The target is the ribosomal silencing factor RsfS: MAGVSGDTELIKNMIVSIIDQNKGHDIVTFDVQNKTIIAKYMIIASGDSSRHVKALAEHVIKSLKPHDKADVEGMDEGNWVIVNFQGIMVHIFRPEVREYYKIEELWN

The starting design is a 91-residue minibinder: MSKEDYIYFSRKLKDGSTVTVGFDENGEVVEIYDERIGYASSLKEMLELIEEDENLTEFEKIEKKYLLFVAVFRLHGRLPRELRRKKKKNQ

Computed backbone of the complex, before any changes:
């Protein structure tokens, strides 16, 4: 069980790297294990367009496929895509949606 | 303008409650009803009601606010396209 926590942090770091390599921007991460039950880690990033947001989400999902199935919401429109994987919650936004909702303020 | 002109959608949240959101002609939130929390006339007011709720734990308050943000965004996406575009500017 302790090794699972270490593996989760490594997977979180891999996801951040993938988003960065594919030109996702304004990438922030939060350790939320002591703040909520909905996730262990929160990754928040922006893409330049709906097409770019979807592409970022697809890269993340592809990297997770060898491990297990991820839950995905919002892929059809590509304005706010949420990918859930083993306690890691990834939010990929269009910038205007991110600014309107400011969800990262919940974790400060 | 009357409530007859508002567009209403509902969504069941992962915490088991149902939220109903009313949007005006500009696509702005003008009513929110959550079965657990009650009635508010804006998202800001609903967030304040959640924060002040004496029966929610700190963890539950954060979760509820998050669920409502996602719900409002997804329900807004069900509006007719012309209302979603008007939210940008001028009308």
């Amino acid at each position: 069980m302790a090794g699972v926590s270490g593996d989760t942090e490594l997977i979180k770091n891999m996801i951040v790297s993938i988003i960065d390599q594919n030109k996702g921007h304004d990438i922030v991460t939060f350790d939320v294990q002591n703040k909520t039950i909905i996730a262990k880690y929160m990754i928040i990033a922006s893409g330049d367009s709906s097409r770019h947001v979807k592409a970022l989400a697809e890269h993340v999902i592809k990297s997770l496929k060898p491990h297990d199935k991820a839950d995905v919401e919002g892929m059809d429109e590509g304005n706010w895509v949420i990918v859930n994987f083993q306690g890691i919650m990834v939010h990929i936004f269009r910038p205007e949606v991110r600014e309107y909702y400011k969800i990262e303020e919940l974790w400060n | 303008m009357s409530k007859e002109d508002y567009i209403y959608f509902s969504r069941k949240l992962k915490d088991g409650s149902t939220v109903t959101v009313g949007f005006d002609e500009n696509g702005e939130v003008v009513e929110i009803y959550d079965e657990r929390i009650g009635y508010a006339s804006s998202l800001k007011e609903m967030l304040e009601l959640i924060e002040e709720d004496e029966n929610l734990t700190e963890f539950e308050k954060i979760e509820k606010k998050y669920l409502l943000f996602v719900a409002v965004f997804r329900l807004h996406g069900r509006l007719p396209r012309e209302l979603r575009r008007k939210k940008k500017k001028n009308q």

The binder's second helix lies across a largely hydrophobic surface of RsfS, formed by strand residues Trp80, Ile82, Met89 and His91 and helical residues Tyr101, Ile103, Leu106 and Trp107. A target loop carrying Ile38 borders one end, and the acidic Glu73 and Glu77 border the other.

All structures and binding effects here come from computation rather than experiment. Each trial is compared with the parent, the best design so far, and its swaps carry forward only if it becomes the new parent.

## Trial 1: E63S and R74I

Problem: On the second helix, Glu63 touches target Ile38, while Arg74 forms a salt bridge with target Glu73 and hydrogen-bonds to the backbone of Trp80. What do E63S and R74I do?

Solution: The variant is predicted to bind more weakly, with no reliable placement on RsfS. Isoleucine cannot make arginine's polar links, which may be part of the cost.

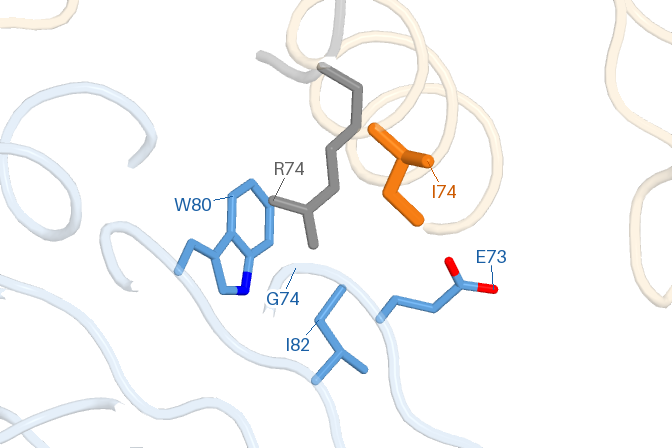
R74I near target Glu73 and Trp80, with the old side chain gray, the new one orange and target residues blue. Each close-up shows one of several predicted models, with close polar atoms joined by dashes; a bond that most other predictions lack is treated as absent in the text.

## Trial 2: E28R and Y66F

Problem: Binder loop residue Glu28 grazes target Tyr100, and Tyr66, on the second helix, rests against target Ile38, Met89 and His91. How do E28R and Y66F fare?

Solution: The pair is expected to hurt. Arg28 has no lasting contact, while Phe66 keeps tyrosine's partners and adds target Met42, Leu106 and Trp107. The contacts do not explain the decline.

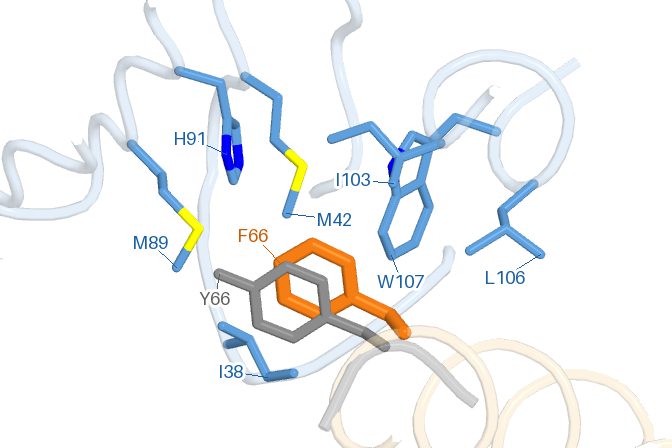
Y66F among target Ile38, Met89 and His91.

## Trial 3: Y66V and V70I

Problem: Binder Tyr66 meets target Ile38, Met89 and His91, and one turn along, Val70 meets target Trp80 and Ile82. What follows from Y66V and V70I?

Solution: The modelled interface deteriorates, and the binder's position becomes uncertain. Valine may be too short at 66, or isoleucine too bulky at 70.

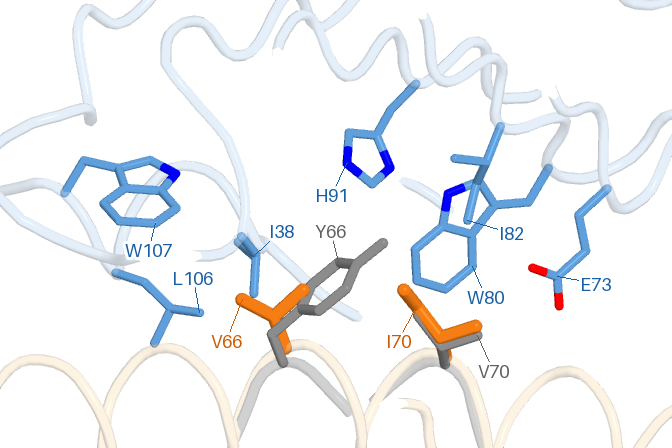
Y66V and V70I beside target Trp80, Ile82 and His91.

## Trial 4: E63Q and R74Q

Problem: Binder Glu63 leans on target Ile38, and Arg74 pairs with target Glu73. What happens when E63Q and R74Q make both neutral?

Solution: These swaps are expected to reduce affinity sharply. No clear binding arrangement emerges, and losing the salt bridge is a plausible contributor.

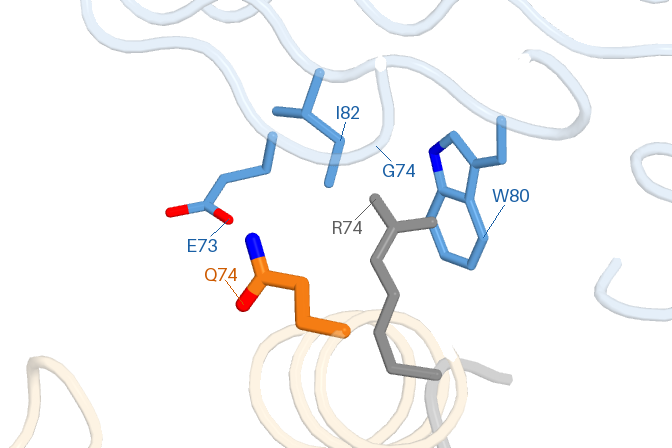
R74Q near target Glu73 and Trp80.

## Trial 5: Y66L and G77D

Problem: Binder Tyr66 contacts target Ile38, Met89 and His91, while Gly77, later in the helix, just brushes target Glu77. What comes of Y66L and G77D?

Solution: This design is predicted to bind more tightly and becomes the parent. Leu66 sits against target Met89, His91, Ile103 and Leu106, and binder Glu63 picks up target Ile37. Asp77 lands near the like charge of target Glu77, so leucine's fit seems the likelier benefit, though neither swap is tested alone.

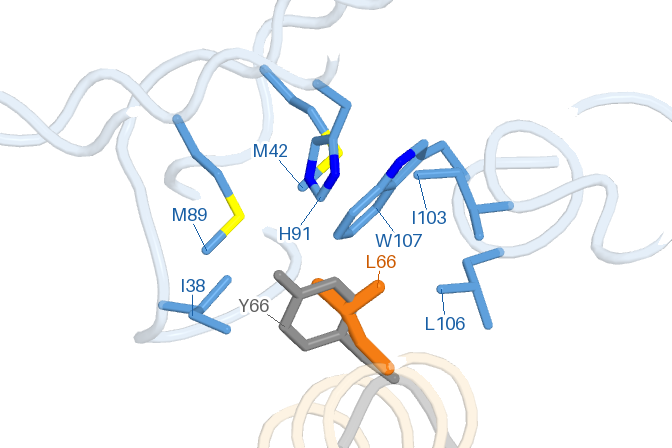
Y66L among target Met89, His91, Ile103 and Leu106.

## Trial 6: F69M and K88R

Problem: Phe69, on the second helix, touches target Tyr101 and Leu106, while binder loop residue Lys88 has no regular partner. What do F69M and K88R change?

Solution: The modelled interface improves, and both swaps carry forward. Met69 adds target Ile103, binder Leu43 now meets target Tyr101, and Arg88 stays unengaged. A flexible chain may settle here more easily than a rigid ring.

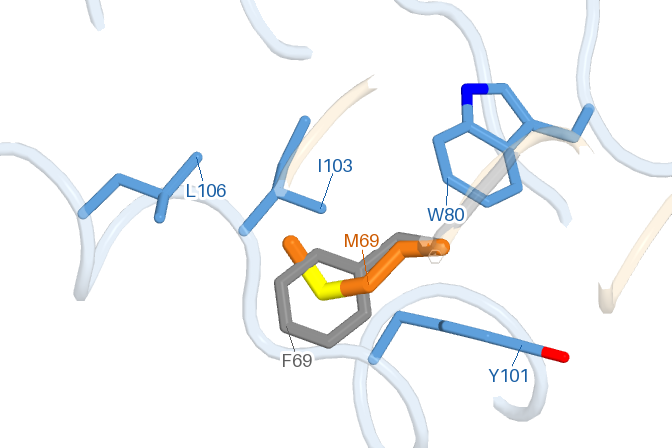
F69M beside target Tyr101, Ile103 and Leu106.

## Trial 7: F59L and L66N

Problem: Phe59, early in the second helix, covers target Asn34 through Ile37. Binder Leu66 nestles among target Ile38, Met89, His91, Ile103 and Leu106. How do F59L and L66N fare?

Solution: The variant is predicted to bind far worse and cannot be placed reliably. Burying a polar amide among greasy side chains is probably costly, and the smaller residue at 59 may contribute.

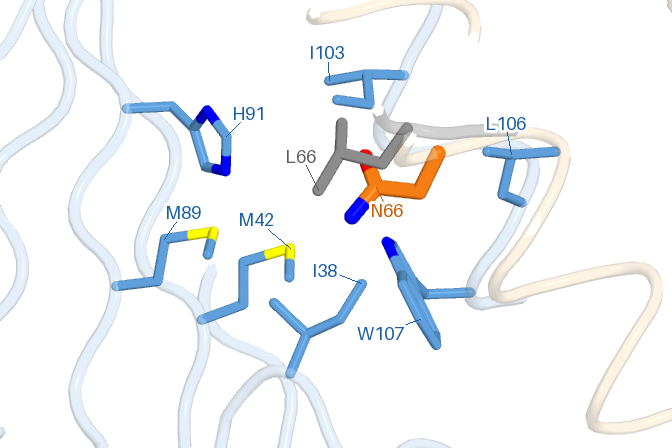
L66N among target Ile38, Met89 and Leu106.

## Trial 8: F73M

Problem: On the second helix, Phe73 contacts target Asn79, Trp80, Val97 and Tyr101, and its backbone hydrogen-bonds to that tyrosine. What does F73M do alone?

Solution: It is expected to enhance affinity and joins the parent. Met73 keeps these contacts except Val97. Binder Leu66 and Met69 now reach target Trp80, although Glu63 loses target Ile37. Removing the ring may let the helix seat better against Trp80.

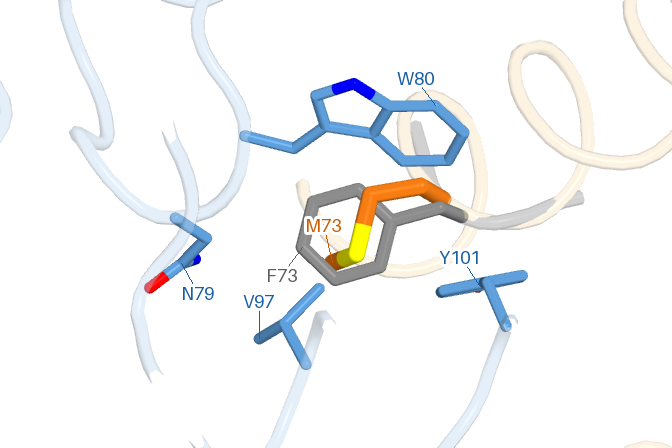
F73M beside target Asn79, Trp80, Val97 and Tyr101.

## Trial 9: F59W and M69K

Problem: Binder Phe59 lies along target Asn34 through Ile37, and Met69 touches target Trp80, Tyr101, Ile103 and Leu106. What is the effect of F59W and M69K?

Solution: The design is predicted to bind better and takes over as parent. Trp59 covers target Thr36, Ile37 and Ile38. Lys69 keeps target Trp80 and Tyr101 and hydrogen-bonds to the latter's backbone, while binder Arg85 gains target Tyr100. Lysine's greasy stem and polar tip plausibly suit this spot, but either swap could drive the gain.

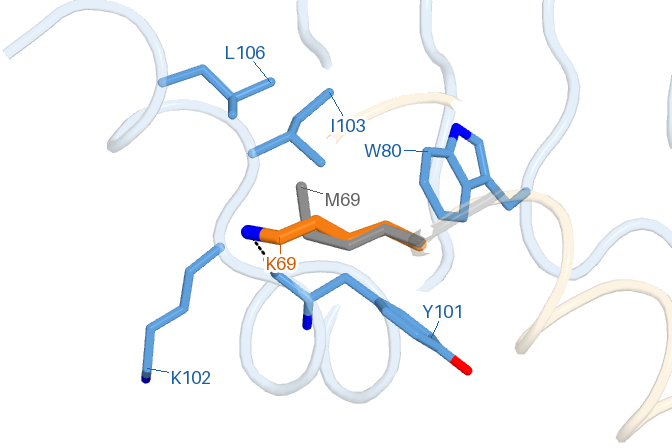
M69K near target Trp80, Tyr101 and Lys102.

## Trial 10: K69V and R84H

Problem: Binder Lys69 engages target Trp80 and Tyr101, and loop residue Arg84 forms a salt bridge with target Glu77. What about K69V with R84H?

Solution: The modelled interface deteriorates badly, leaving no trustworthy arrangement. Valine cannot supply lysine's hydrogen bond and histidine is mostly uncharged, so both polar links are probably lost.

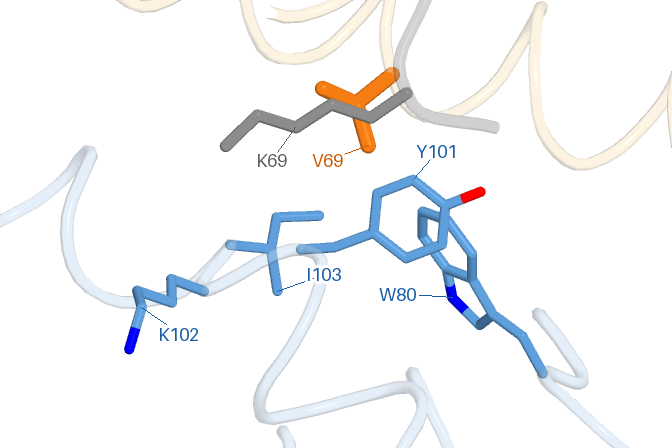
K69V near target Trp80 and Tyr101.

## Trial 11: V70A and M73F

Problem: Binder Val70 rests on target Trp80 and Ile82, and Met73 on target Asn79, Trp80, Val97 and Tyr101. Where do V70A and M73F lead?

Solution: They are expected to hurt greatly. Phe73 keeps methionine's partners, but Ala70 loses target Ile82. Binder Leu66 and Lys69 come off target Trp80, and Leu66 off His91 too, suggesting a less snugly seated helix.

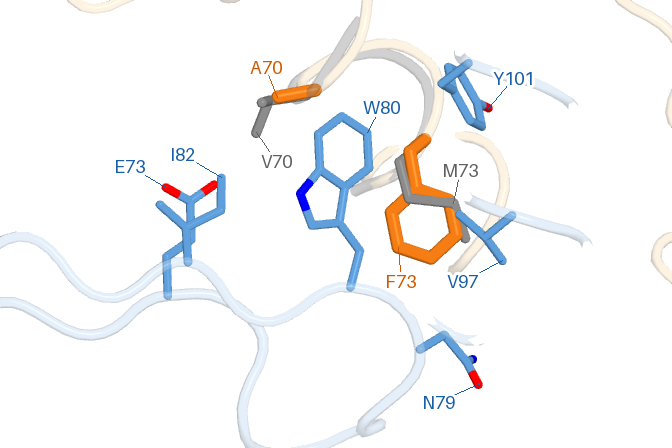
V70A and M73F beside target Trp80, Ile82 and Tyr101.

## Trial 12: I62A and R85F

Problem: Ile62, on the second helix, touches target Trp107. Binder loop residue Arg85 leans on target Tyr100 and hydrogen-bonds to Tyr101. How do I62A and R85F fare?

Solution: The variant is predicted to bind more weakly. Ala62 still reaches Trp107, but Phe85 disengages. Binder Leu66 gains target Ile103, while Trp59 loses target Ile37 and Met73 loses target Val97. Thinner packing and the missing hydrogen bond may both matter.

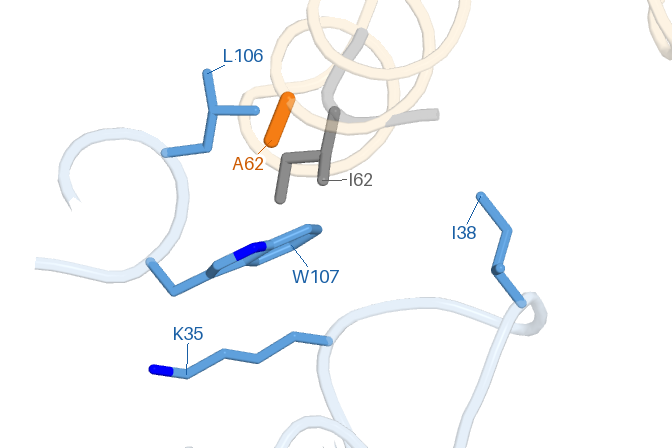
I62A near target Ile38 and Trp107.

## Trial 13: L43K and D77T

Problem: Leu43, on the binder's first helix, touches target Tyr101. Binder Asp77 sits against target Glu77 and hydrogen-bonds to Asn79. What do L43K and D77T do?

Solution: They are expected to reduce affinity severely, and the binder's placement is unresolved. Any relief of charge repulsion may be outweighed by disturbing the Tyr101 packing or the Asn79 bond.

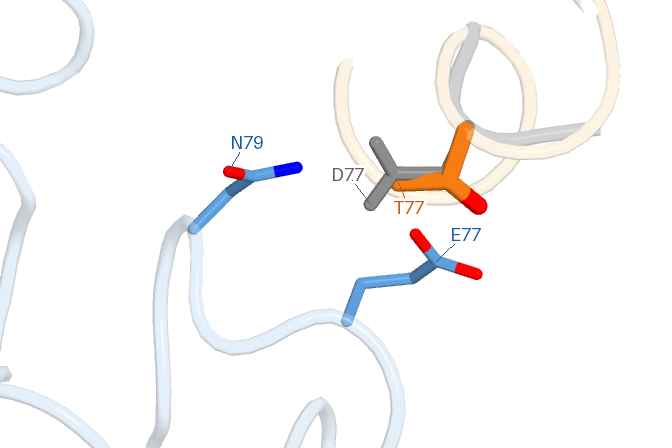
D77T near target Glu77 and Asn79, with the variant overlaid on the parent's pose.

## Trial 14: R74D and Q91I

Problem: Binder Arg74 pairs with target Glu73 and hydrogen-bonds to the backbones of Glu73 and Trp80. The binder's terminal Gln91 has no stable partner. What follows from R74D and Q91I?

Solution: This design is predicted to bind much more weakly. Neither new residue holds a contact, binder Leu66 loses target His91, and Met73 loses target Asn79 and Val97. Aspartate likely turns attraction to Glu73 into repulsion.

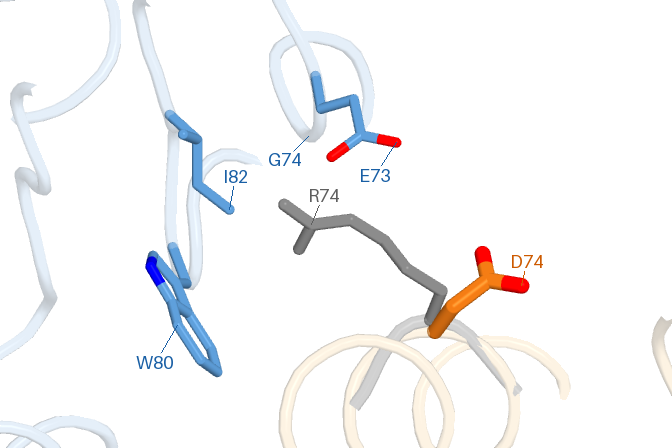
R74D near target Glu73 and Trp80.

## Trial 15: K69W

Problem: Binder Lys69 lies against target Trp80 and Tyr101, bonding to the tyrosine's backbone. What happens with K69W alone?

Solution: The swap is expected to hurt badly, and no dependable complex emerges. Tryptophan is probably too bulky here and poorly shaped to reproduce the hydrogen bond.

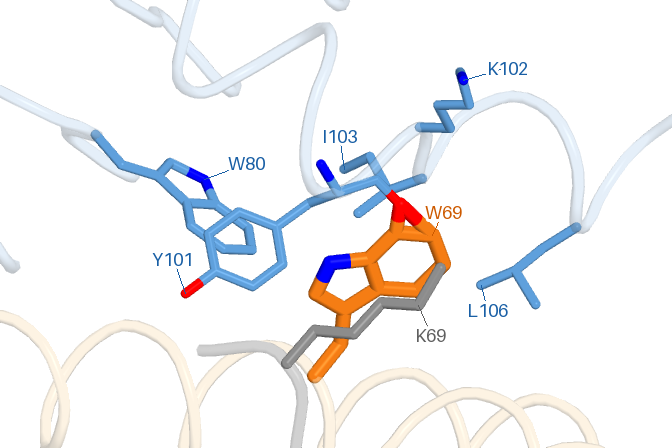
K69W beside target Trp80 and Tyr101.

## Trial 16: W59E and K69L

Problem: Binder Trp59 covers target Thr36 through Ile38, and Lys69 engages target Trp80 and Tyr101. What comes of W59E and K69L?

Solution: The variant is predicted to bind far worse. Glu59 touches target Lys35 and Thr36 but neither isoleucine, and Leu69 keeps the packing without the hydrogen bond. Binder Arg74 also loses its bond to target Glu73's backbone, and Arg85 leaves target Tyr100. Either swap could be responsible.

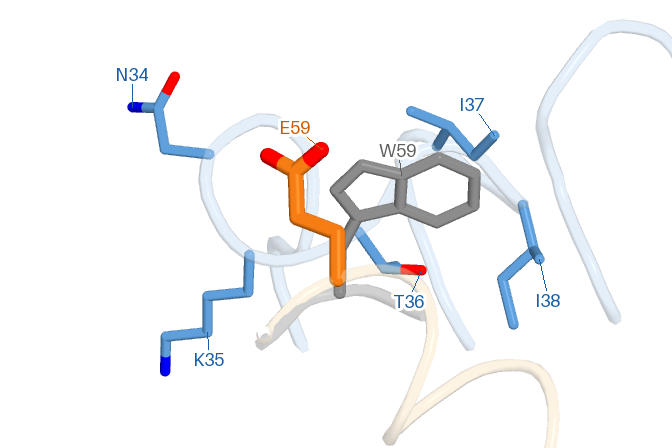
W59E along target Asn34 through Ile38.

## Trial 17: R74Q and R85M

Problem: Binder Arg74 links to target Glu73 and Trp80, and Arg85 to target Tyr100 and Tyr101. How do R74Q and R85M fare?

Solution: The modelled interface deteriorates. Gln74 manages only a hydrogen bond to Glu73, and Met85 finds no lasting partner. A neutral amide seems at best a partial substitute for arginine.

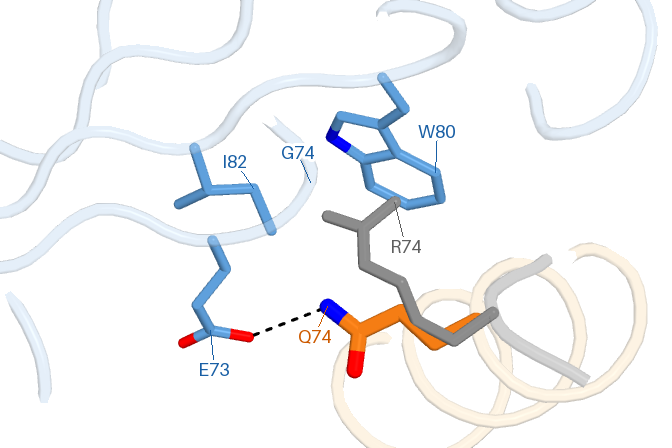
R74Q beside target Glu73, Gly74 and Trp80.

## Trial 18: M73F and R84L

Problem: Binder Met73 touches target Asn79, Trp80, Val97 and Tyr101, while Arg84 pairs with target Glu77. What do M73F and R84L change?

Solution: They are expected to reduce affinity. The salt bridge disappears, and Phe73 keeps the packing but loses the backbone hydrogen bond to Tyr101. Binder Arg85 leaves target Tyr100, and Leu66 and Lys69 again lose target Trp80, consistent with the ring hindering its neighbors.

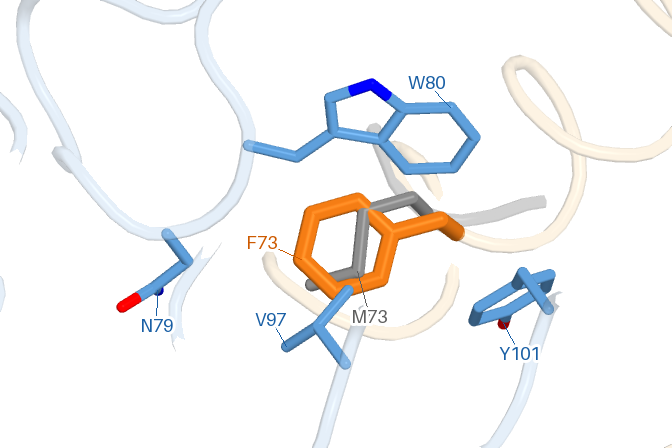
M73F among target Asn79, Trp80, Val97 and Tyr101.

## Trial 19: L43A and V70I

Problem: Binder Leu43 meets target Tyr101, and Val70 meets target Trp80 and Ile82. What is the effect of L43A and V70I?

Solution: The design is predicted to bind worse. Ala43 falls out of contact, while Ile70 keeps valine's partners. Binder Leu66 loses target Trp80 and His91, and Arg74 loses its bond to target Glu73's backbone, so extra bulk at 70 may shift the helix.

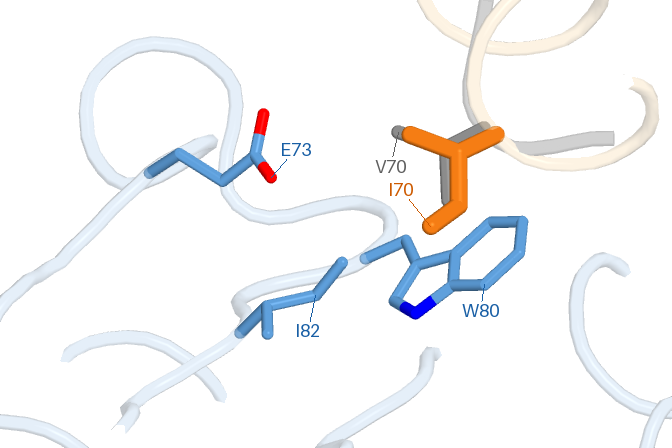
V70I near target Glu73, Trp80 and Ile82.

## What RsfS wants from a binder

The best design comes from trial 9: MSKEDYIYFSRKLKDGSTVTVGFDENGEVVEIYDERIGYASSLKEMLELIEEDENLTEWEKIEKKLLLKVAVMRLHDRLPRELRRKKRKNQ

It carries F59W, Y66L, F69K, F73M, G77D and K88R. Its interface is modelled with confidence, and it is predicted to bind far better than the start.

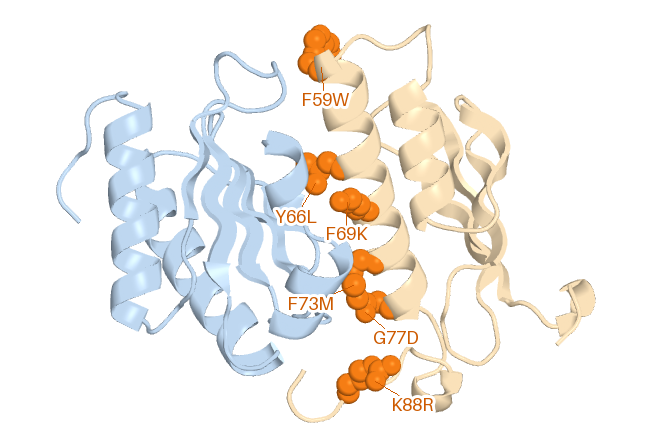
The final complex, with RsfS pale blue, the binder pale orange and side chains that differ from the start as orange spheres.

The predictions favor a helix that presents non-aromatic side chains around target Trp80: leucine at binder position 66, valine at 70, methionine at 73, and a lysine at 69 that both packs and reaches the backbone of target Tyr101. Only methionine over phenylalanine at 73 and lysine over tryptophan at 69 rest on single swaps. The other preferences are inferred from pairs.

Around that center, the predictions favor tryptophan at 59 against the target's Thr36 to Ile38 loop, isoleucine at 62 against target Trp107, and leucine at 43 against target Tyr101. Arginines suit the polar rim, with 74 facing target Glu73, 84 facing Glu77, and 85 reaching Tyr100 and Tyr101.

The predictions disfavor rings at binder positions 66, 69 and 73, a short or polar residue at 66, a branched hydrophobic one at 69, and resizing Val70. They also argue against an acid at 59 and against neutralizing or reversing the charge at 74.